A surface that mixes exposed aromatic rings, charged side chains and a proline-rich loop poses a compound chemical problem: a binder has to cover the nonpolar parts while compensating the polar groups from which it strips water. Such a site is found on a DUF1653 domain-containing protein from Gammaproteobacteria, the target here of an antibody Fv. However reasonable they appear, the structures and binding effects described below are computed, and none has been measured.

The target sequence is: MAIKTGFYRHYKGPFYQVLALAHHSETNEELVLYRALYGDFGLWVRPLDMFVSNVEVAGELVPRFSFVSEQAPAELPELPQLPF

The starting Fv is: VH: EVQLVESGGGLVQPGGSLRLSCAASGFTFSDFKMNWVRQAPGKGLEWVGEIMKKLLGSTTHYAESVKGRFTISRDDSKNSLYLQMNSLKTEDTAVYYCARLLFPPSPSMSEDENKDPWGQGTTVTVSS VL: DIVMTQTPLSLSVTPGQPASISCKSSQSLQSDDDETSLNWVLQKPGQSPQRLIYEVSNRDSGVPDRFSGSGSGTDFTLKISRVEAEDVGVYYCMQNLVGTTFGQGTKLEIK

Predicted starting complex, target first:
Amino acid sequence: MAIKTGFYRHYKGPFYQVLALAHHSETNEELVLYRALYGDFGLWVRPLDMFVSNVEVAGELVPRFSFVSEQAPAELPELPQLPF
Amino acid sequence: EVQLVESGGGLVQPGGSLRLSCAASGFTFSDFKMNWVRQAPGKGLEWVGEIMKKLLGSTTHYAESVKGRFTISRDDSKNSLYLQMNSLKTEDTAVYYCARLLFPPSPSMSEDENKDPWGQGTTVTVSS
Amino acid sequence: DIVMTQTPLSLSVTPGQPASISCKSSQSLQSDDDETSLNWVLQKPGQSPQRLIYEVSNRDSGVPDRFSGSGSGTDFTLKISRVEAEDVGVYYCMQNLVGTTFGQGTKLEIK
Repeated sequence: MAIKTGFYRHYKGPFYQVLALAHHSETNEELVLYRALYGDFGLWVRPLDMFVSNVEVAGELVPRFSFVSEQAPAELPELPQLPF
Repeated sequence: EVQLVESGGGLVQPGGSLRLSCAASGFTFSDFKMNWVRQAPGKGLEWVGEIMKKLLGSTTHYAESVKGRFTISRDDSKNSLYLQMNSLKTEDTAVYYCARLLFPPSPSMSEDENKDPWGQGTTVTVSS
Repeated sequence: DIVMTQTPLSLSVTPGQPASISCKSSQSLQSDDDETSLNWVLQKPGQSPQRLIYEVSNRDSGVPDRFSGSGSGTDFTLKISRVEAEDVGVYYCMQNLVGTTFGQGTKLEIK
């Protein structure tokens, strides 16, 4: 399953930017490459299955990450340059 | 040993300018976001702003109280952080600290590398 | 901006007695499933600030175990189980999720 690049919101509130889908070179596991849009604006990877998974909140299943937009949400500060 | 040492403080008149420096040692300076924090006499800590590492374009963010007047810069070849302060006001009188203020801690960092060092501060007095 | 509100602003404590400081944020400090951007910083008299606790409850190296942090979301607490004379100073909670913001500080004194 492809993942849409762009801006996402974690179910706890913070924003992230999905940049690409990559494969682990040894296990072939699909990994989502994404950037935290807070703190140090770090670059991270997470297994696709976990990224697209649901979590239980107050008895309801909600997406761990929900797609928001292709452009940066207006409430975000000036975003740092990507390291690539 | 991780160290941050501020310098360049002094007495300046309102409307004047001053440039502070922060010398870093004991860690790979270029890998880290850096911050300026100030403390007015008898008051609490107030964040001034941050500058991202060079790999992220050295993007800066500022507290509203200093936006447009203060500029943060860095010179990674000298392991140095700078604060250029223009159009100074009496309310800018404070001790100025440089600090790392890491979040989140990197998984590859040792316990000692996850410390958030602060400098010893340099005093800026803005008065006529 | 995230506003950080500390209570009390001043404490006077008999040596050996406990102390407790509350910190409330104007919005959640949780960034991920298990990450929370809440820190405690101590400034002893005449000294620079130094971090005591990061990510709610993790003590920095060299911080005595009589210091403990707890809380989640928007409500956090720093506790000192038995206050000692060396604990005097001003305690700040700090968030560094969105920019950086400090609480007003809590001055701890020995009576």

Binder residues carry the prefix H: or L: for the heavy or light chain, and target residues carry none. Numbering is sequential along each chain. At the outset, CDR-H2 lies along the target loop from E78 to P83, CDR-H1, CDR-H3 and CDR-L3 converge on Y38, G39 and D40, and CDR-L1 faces H10, K12, R46 and R64. Each design makes one substitution in the incumbent, the best design so far, and is compared with it.

H:G57R, in CDR-H2, is disfavored by the calculation. The glycine only grazes Q81, and the arginine cannot be placed with confidence, so no particular contact explains the result. The starting Fv remains the incumbent.

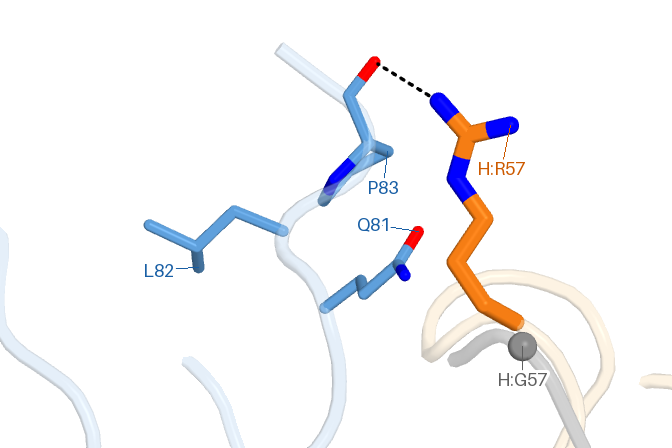
H:G57R is shown near Q81, L82 and P83, with the old side chain in gray, the new one in orange and target residues in blue. Dashes in these pictures mark polar contacts in a single prediction; a bond that most other predictions lack is treated as absent in the text.

With H:M52F, computed binding goes up. The methionine in CDR-H2 rests against F41 and P80, and phenylalanine keeps both while adding D40, although H:H61 loses touch with F41. A rigid ring probably fits between an aromatic side chain and a proline better than a flexible thioether does. The substitution is carried forward.

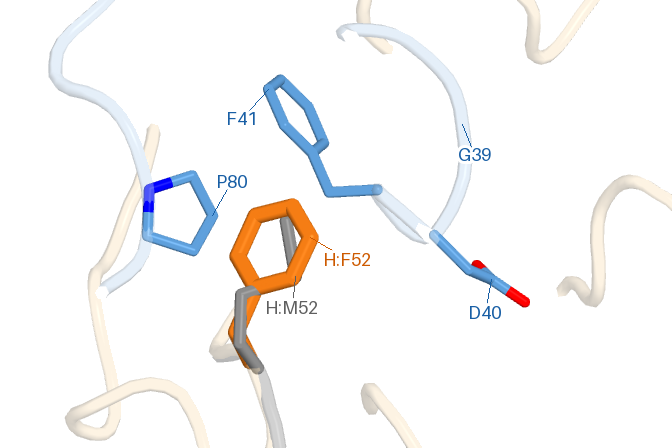
H:M52F is shown with G39, D40, F41 and P80.

L:S31Y, in CDR-L1, is predicted to be advantageous and joins the incumbent. Like the serine, the tyrosine lies against Y38 and hydrogen-bonds through its backbone to Y16, and it adds a backbone hydrogen bond to Y38. This fuller engagement of Y38 appears to outweigh the loss of hydrogen bonds from the H:F103 backbone to D40 and from L:D32 to H10.

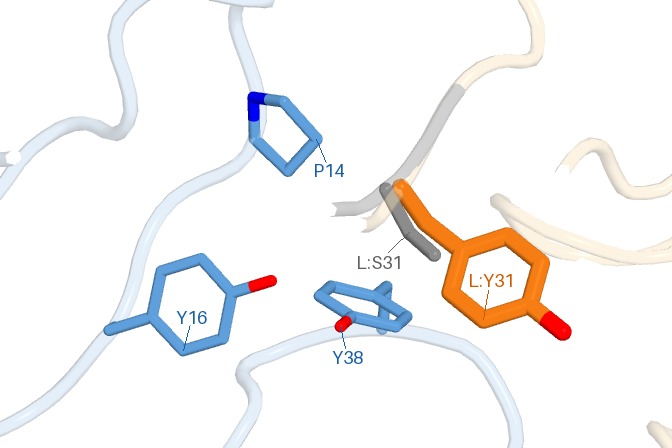
L:S31Y is shown with P14, Y16 and Y38.

H:L56W is expected to hurt, and the leucine stays. Tryptophan preserves this CDR-H2 residue's packing against P80 and P83 and its main-chain hydrogen bond with Q81. It also reaches L43 and hydrogen-bonds to the backbone of D40 and F41. The contacts therefore do not explain the decline, a reminder that touching more of the target need not improve a design.

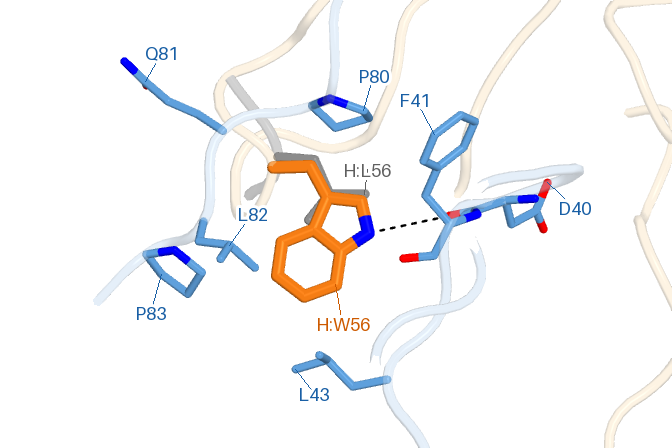
H:L56W is shown with D40, F41, L43 and the stretch from P80 to P83.

L:V98Y, in CDR-L3, is favored by the calculation. Valine makes no lasting contact with the target, whereas the longer tyrosine reaches Y38, already bordered by L:Y31, L:L97 and H:F103. The gain plausibly comes from covering more of that ring from a previously idle position. This design becomes the incumbent.

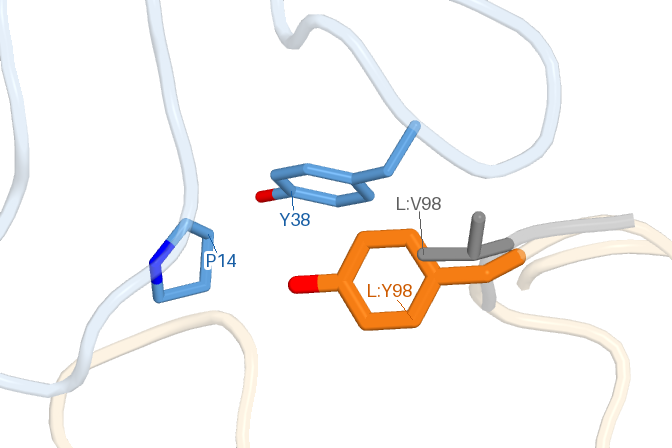
L:V98Y is shown with P14 and Y38.

With L:Y31L, computed binding goes down sharply. Leucine still touches Y38 and adds P14, but its backbone bonds to K12 in place of Y16 and Y38. Elsewhere, L:D33 loses H10, H:H61 loses F41, and H:F103 trades packing against G39 for backbone hydrogen bonds to D40. A branched aliphatic side chain may seat the loop differently, with effects across the interface. Tyrosine is retained.

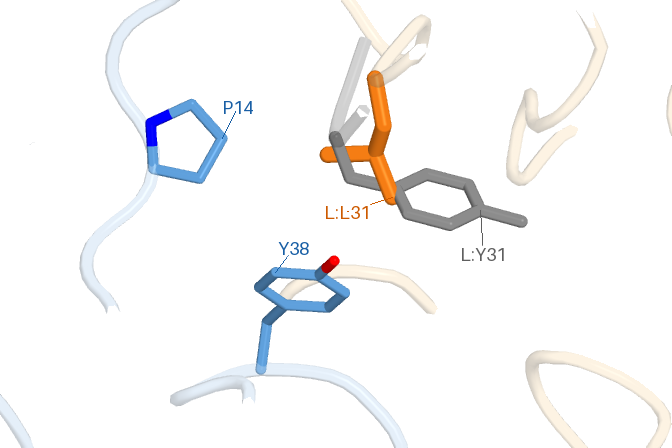
L:Y31L is shown with P14 and Y38.

L:L97H is predicted to be damaging and is set aside. Histidine keeps the CDR-L3 leucine's contact with Y38 and its main-chain hydrogen bond with G39, and also touches P14. Since no contact disappears, the cost may lie in partly burying a polar imidazole where a hydrocarbon suffices.

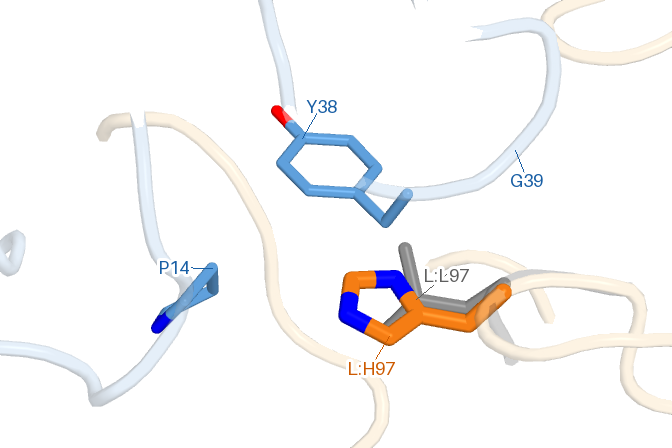
L:L97H is shown with P14, Y38 and G39.

L:Q30D, in CDR-L1, is expected to help. Both glutamine and aspartate lie against K12, while elsewhere L:D33 gains packing against R64 and H:H61 gives up contact with F41. No salt bridge to K12 appears, but added negative charge may suit this basic part of the target. The aspartate passes into the incumbent.

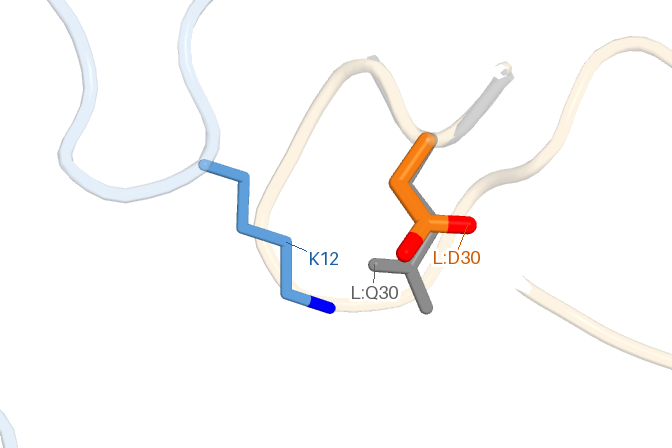
L:Q30D is shown with K12.

L:D33E is predicted to be tolerated, with no clear gain, so the incumbent stands. Glutamate reproduces the aspartate's hydrogen bond to H10, its backbone bond to K12 and its salt bridges with R46 and R64. The loop seems to absorb the extra methylene by adjusting: L:D30 leaves K12, the L:Y31 backbone releases Y16 and Y38, and the L:D32 backbone takes up Y16.

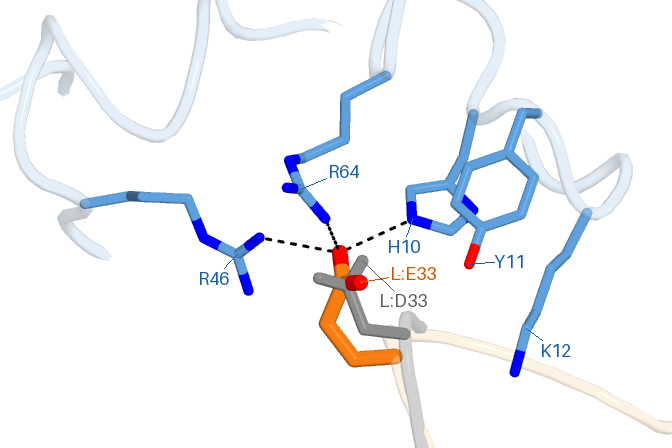
L:D33E is shown with H10, Y11, K12, R46 and R64.

For H:G57Y, computed binding goes down, and glycine is kept. Tyrosine makes fuller contact with Q81 and H:H61 regains F41, but the neighboring H:L56 loses both its main-chain bond with Q81 and its contact with P83. L:D33 also ceases to pack against R64. Together with the arginine result, this suggests that the loop either needs the backbone freedom of glycine or lacks room for a large side chain.

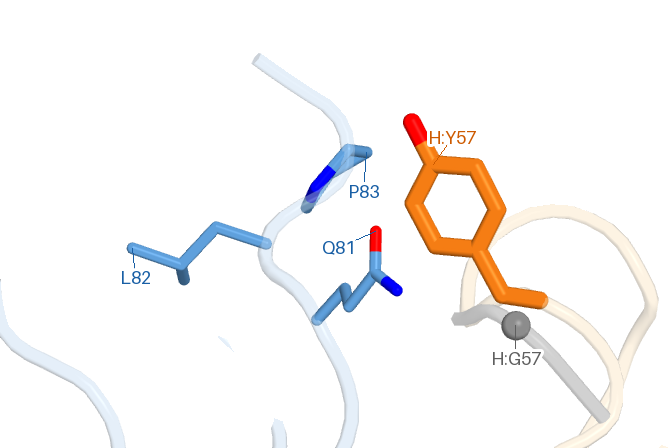
H:G57Y is shown with Q81, L82 and P83.

L:D30W leaves computed binding about where it was and is not adopted. Where aspartate touches only K12, the indole spreads over H10, K12 and P14. Meanwhile L:D33 loses its hydrogen bonds to H10 and K12 and its salt bridge with R46. The added packing may roughly repay the lost polar interactions, so charge is apparently not the only way to use this position.

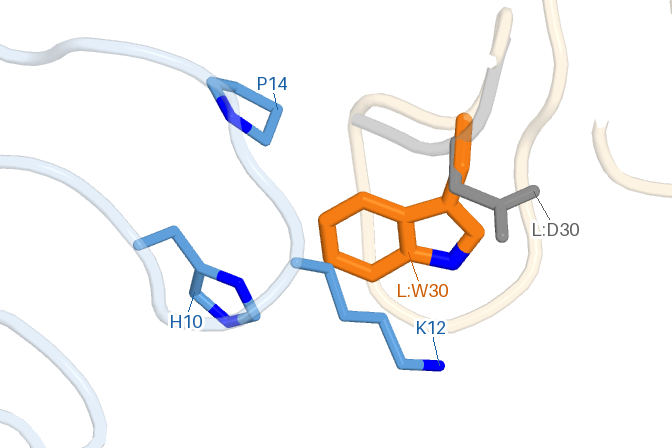
L:D30W is shown with H10, K12 and P14.

H:P104D, in CDR-H3, is neither favored nor disfavored by the calculation. Proline has no persistent partner on the target and aspartate merely brushes W44, while L:D33 loses its packing against R64. The position seems too peripheral for this change in charge and flexibility to matter, and the proline remains.

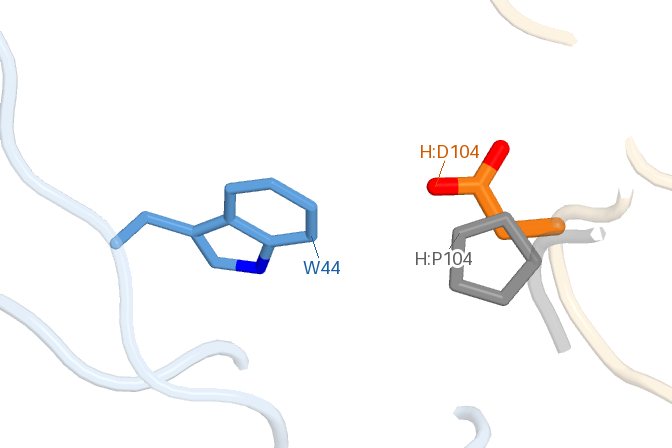
H:P104D is shown with W44.

L:Y31P is disfavored by the calculation, leaving the incumbent in place. Proline contacts P14 and Y38 and keeps the backbone bond to Y16, but not that to Y38. Nearby, L:D30 leaves K12, L:D33 exchanges H10 and K12 for Y11, and the L:D32 backbone picks up K12, while H:F103 recovers a main-chain bond with D40. Serine, leucine and proline all touch Y38 yet fall short of tyrosine, which points to a benefit from the aromatic side chain.

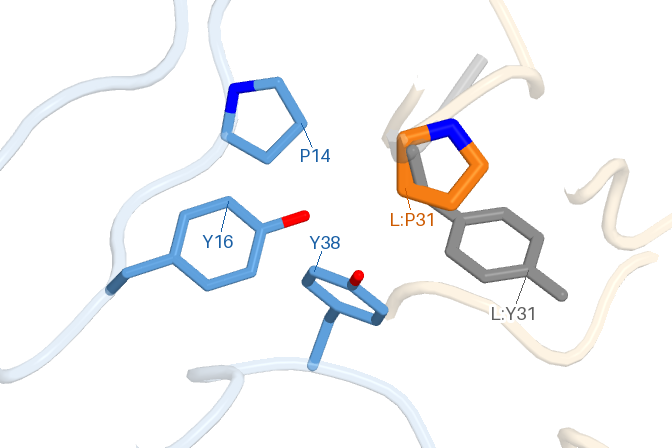
L:Y31P is shown with P14, Y16 and Y38.

H:L56P is predicted to be damaging and is discarded. The leucine's packing against P80 and P83 and its main-chain bond with Q81 all vanish, leaving only a glancing contact with Q81. Proline has no amide hydrogen and restricts the backbone, and either property could spoil the pairing with the target loop.

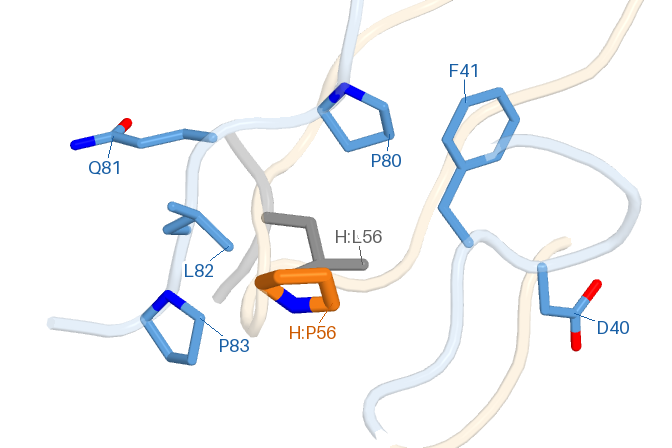
H:L56P is shown with D40, F41 and the stretch from P80 to P83.

H:F103N is expected to make little difference, and phenylalanine stays in CDR-H3. The phenylalanine lies against Y38, G39 and D40, whereas asparagine packs only against G39 but hydrogen-bonds through its backbone to D40. Nonpolar coverage and backbone bonding appear to be of similar value here.

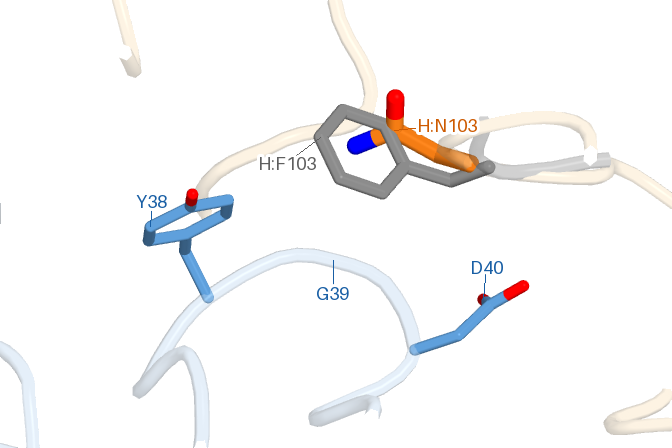
H:F103N is shown with Y38, G39 and D40.

With L:D32H, computed binding is essentially unchanged, and the incumbent holds. The aspartate's salt bridge with R46 gives way to packing against Y16, Y34 and W44 and a hydrogen bond to Y34. The histidine backbone bonds to Y16 as that of L:Y31 releases Y16 and Y38, and H:H61 regains F41. The aromatic surface within reach of this position seems to offer a fair exchange for the ion pair.

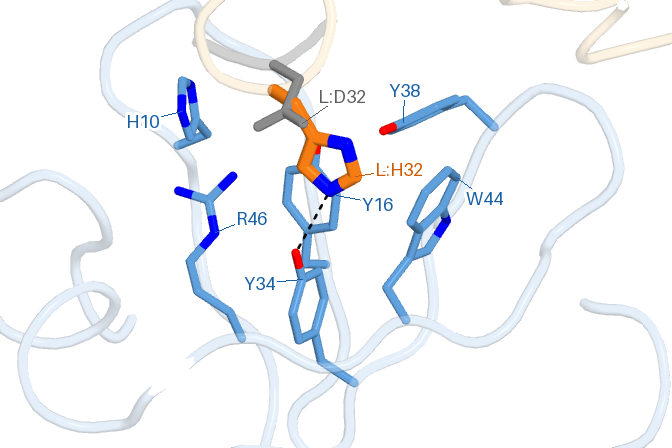
L:D32H is shown with H10, Y16, Y34, Y38, W44 and R46.

L:D32L is predicted to be tolerated but does not displace the incumbent. Leucine likewise forgoes R46, rests against Y16 and W44, and takes over the backbone bond to Y16 from L:Y31, which also loses its bond to Y38. L:D30 leaves K12 and H:H61 returns to F41. That acidic, aromatic and aliphatic residues fare alike suggests that this salt bridge is dispensable when packing replaces it.

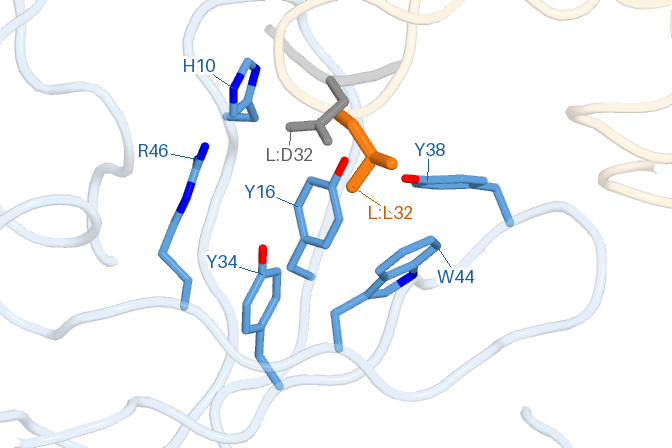
L:D32L is shown with H10, Y16, Y34, Y38, W44 and R46.

The best design overall is H:M52F/L:Q30D/L:S31Y/L:V98Y. The calculation favors it over the starting Fv by a wide margin, and its interface is predicted with confidence.

Its sequence is: VH: EVQLVESGGGLVQPGGSLRLSCAASGFTFSDFKMNWVRQAPGKGLEWVGEIFKKLLGSTTHYAESVKGRFTISRDDSKNSLYLQMNSLKTEDTAVYYCARLLFPPSPSMSEDENKDPWGQGTTVTVSS VL: DIVMTQTPLSLSVTPGQPASISCKSSQSLDYDDDETSLNWVLQKPGQSPQRLIYEVSNRDSGVPDRFSGSGSGTDFTLKISRVEAEDVGVYYCMQNLYGTTFGQGTKLEIK

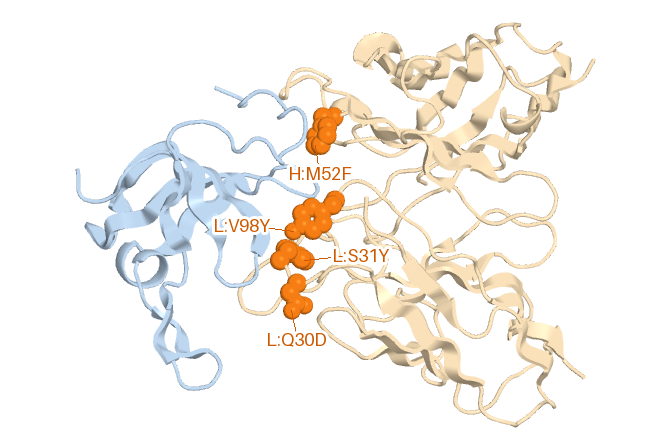
The whole final complex is shown with the target in pale blue, the binder in pale orange and the side chains that differ from the start as orange spheres.

The predictions favor a binder that meets this target's exposed rings with aromatic side chains at particular positions: tyrosines at L:31 and L:98 around Y38, and phenylalanine at H:52 against F41 and P80. Leucine is preferred at L:97 and H:56, where nonpolar packing accompanies main-chain pairing with G39 and Q81, respectively. Opposite K12, R46 and R64 they favor an acidic CDR-L1, with either carboxylate at L:33 and aspartate at L:30, although tryptophan does about as well there. The salt bridge from H:K33 to D40 and the contacts of H:L55, H:T59 and H:H61 with the proline-rich loop also belong to the modelled interface, but their importance is untested.

There is latitude at L:32, H:103 and H:104, where the alternatives examined leave predicted binding much the same. The choices that the predictions discourage are leucine above all, and also proline, in place of L:Y31, histidine at L:97, tryptophan or proline at H:56, and a bulky replacement for H:G57.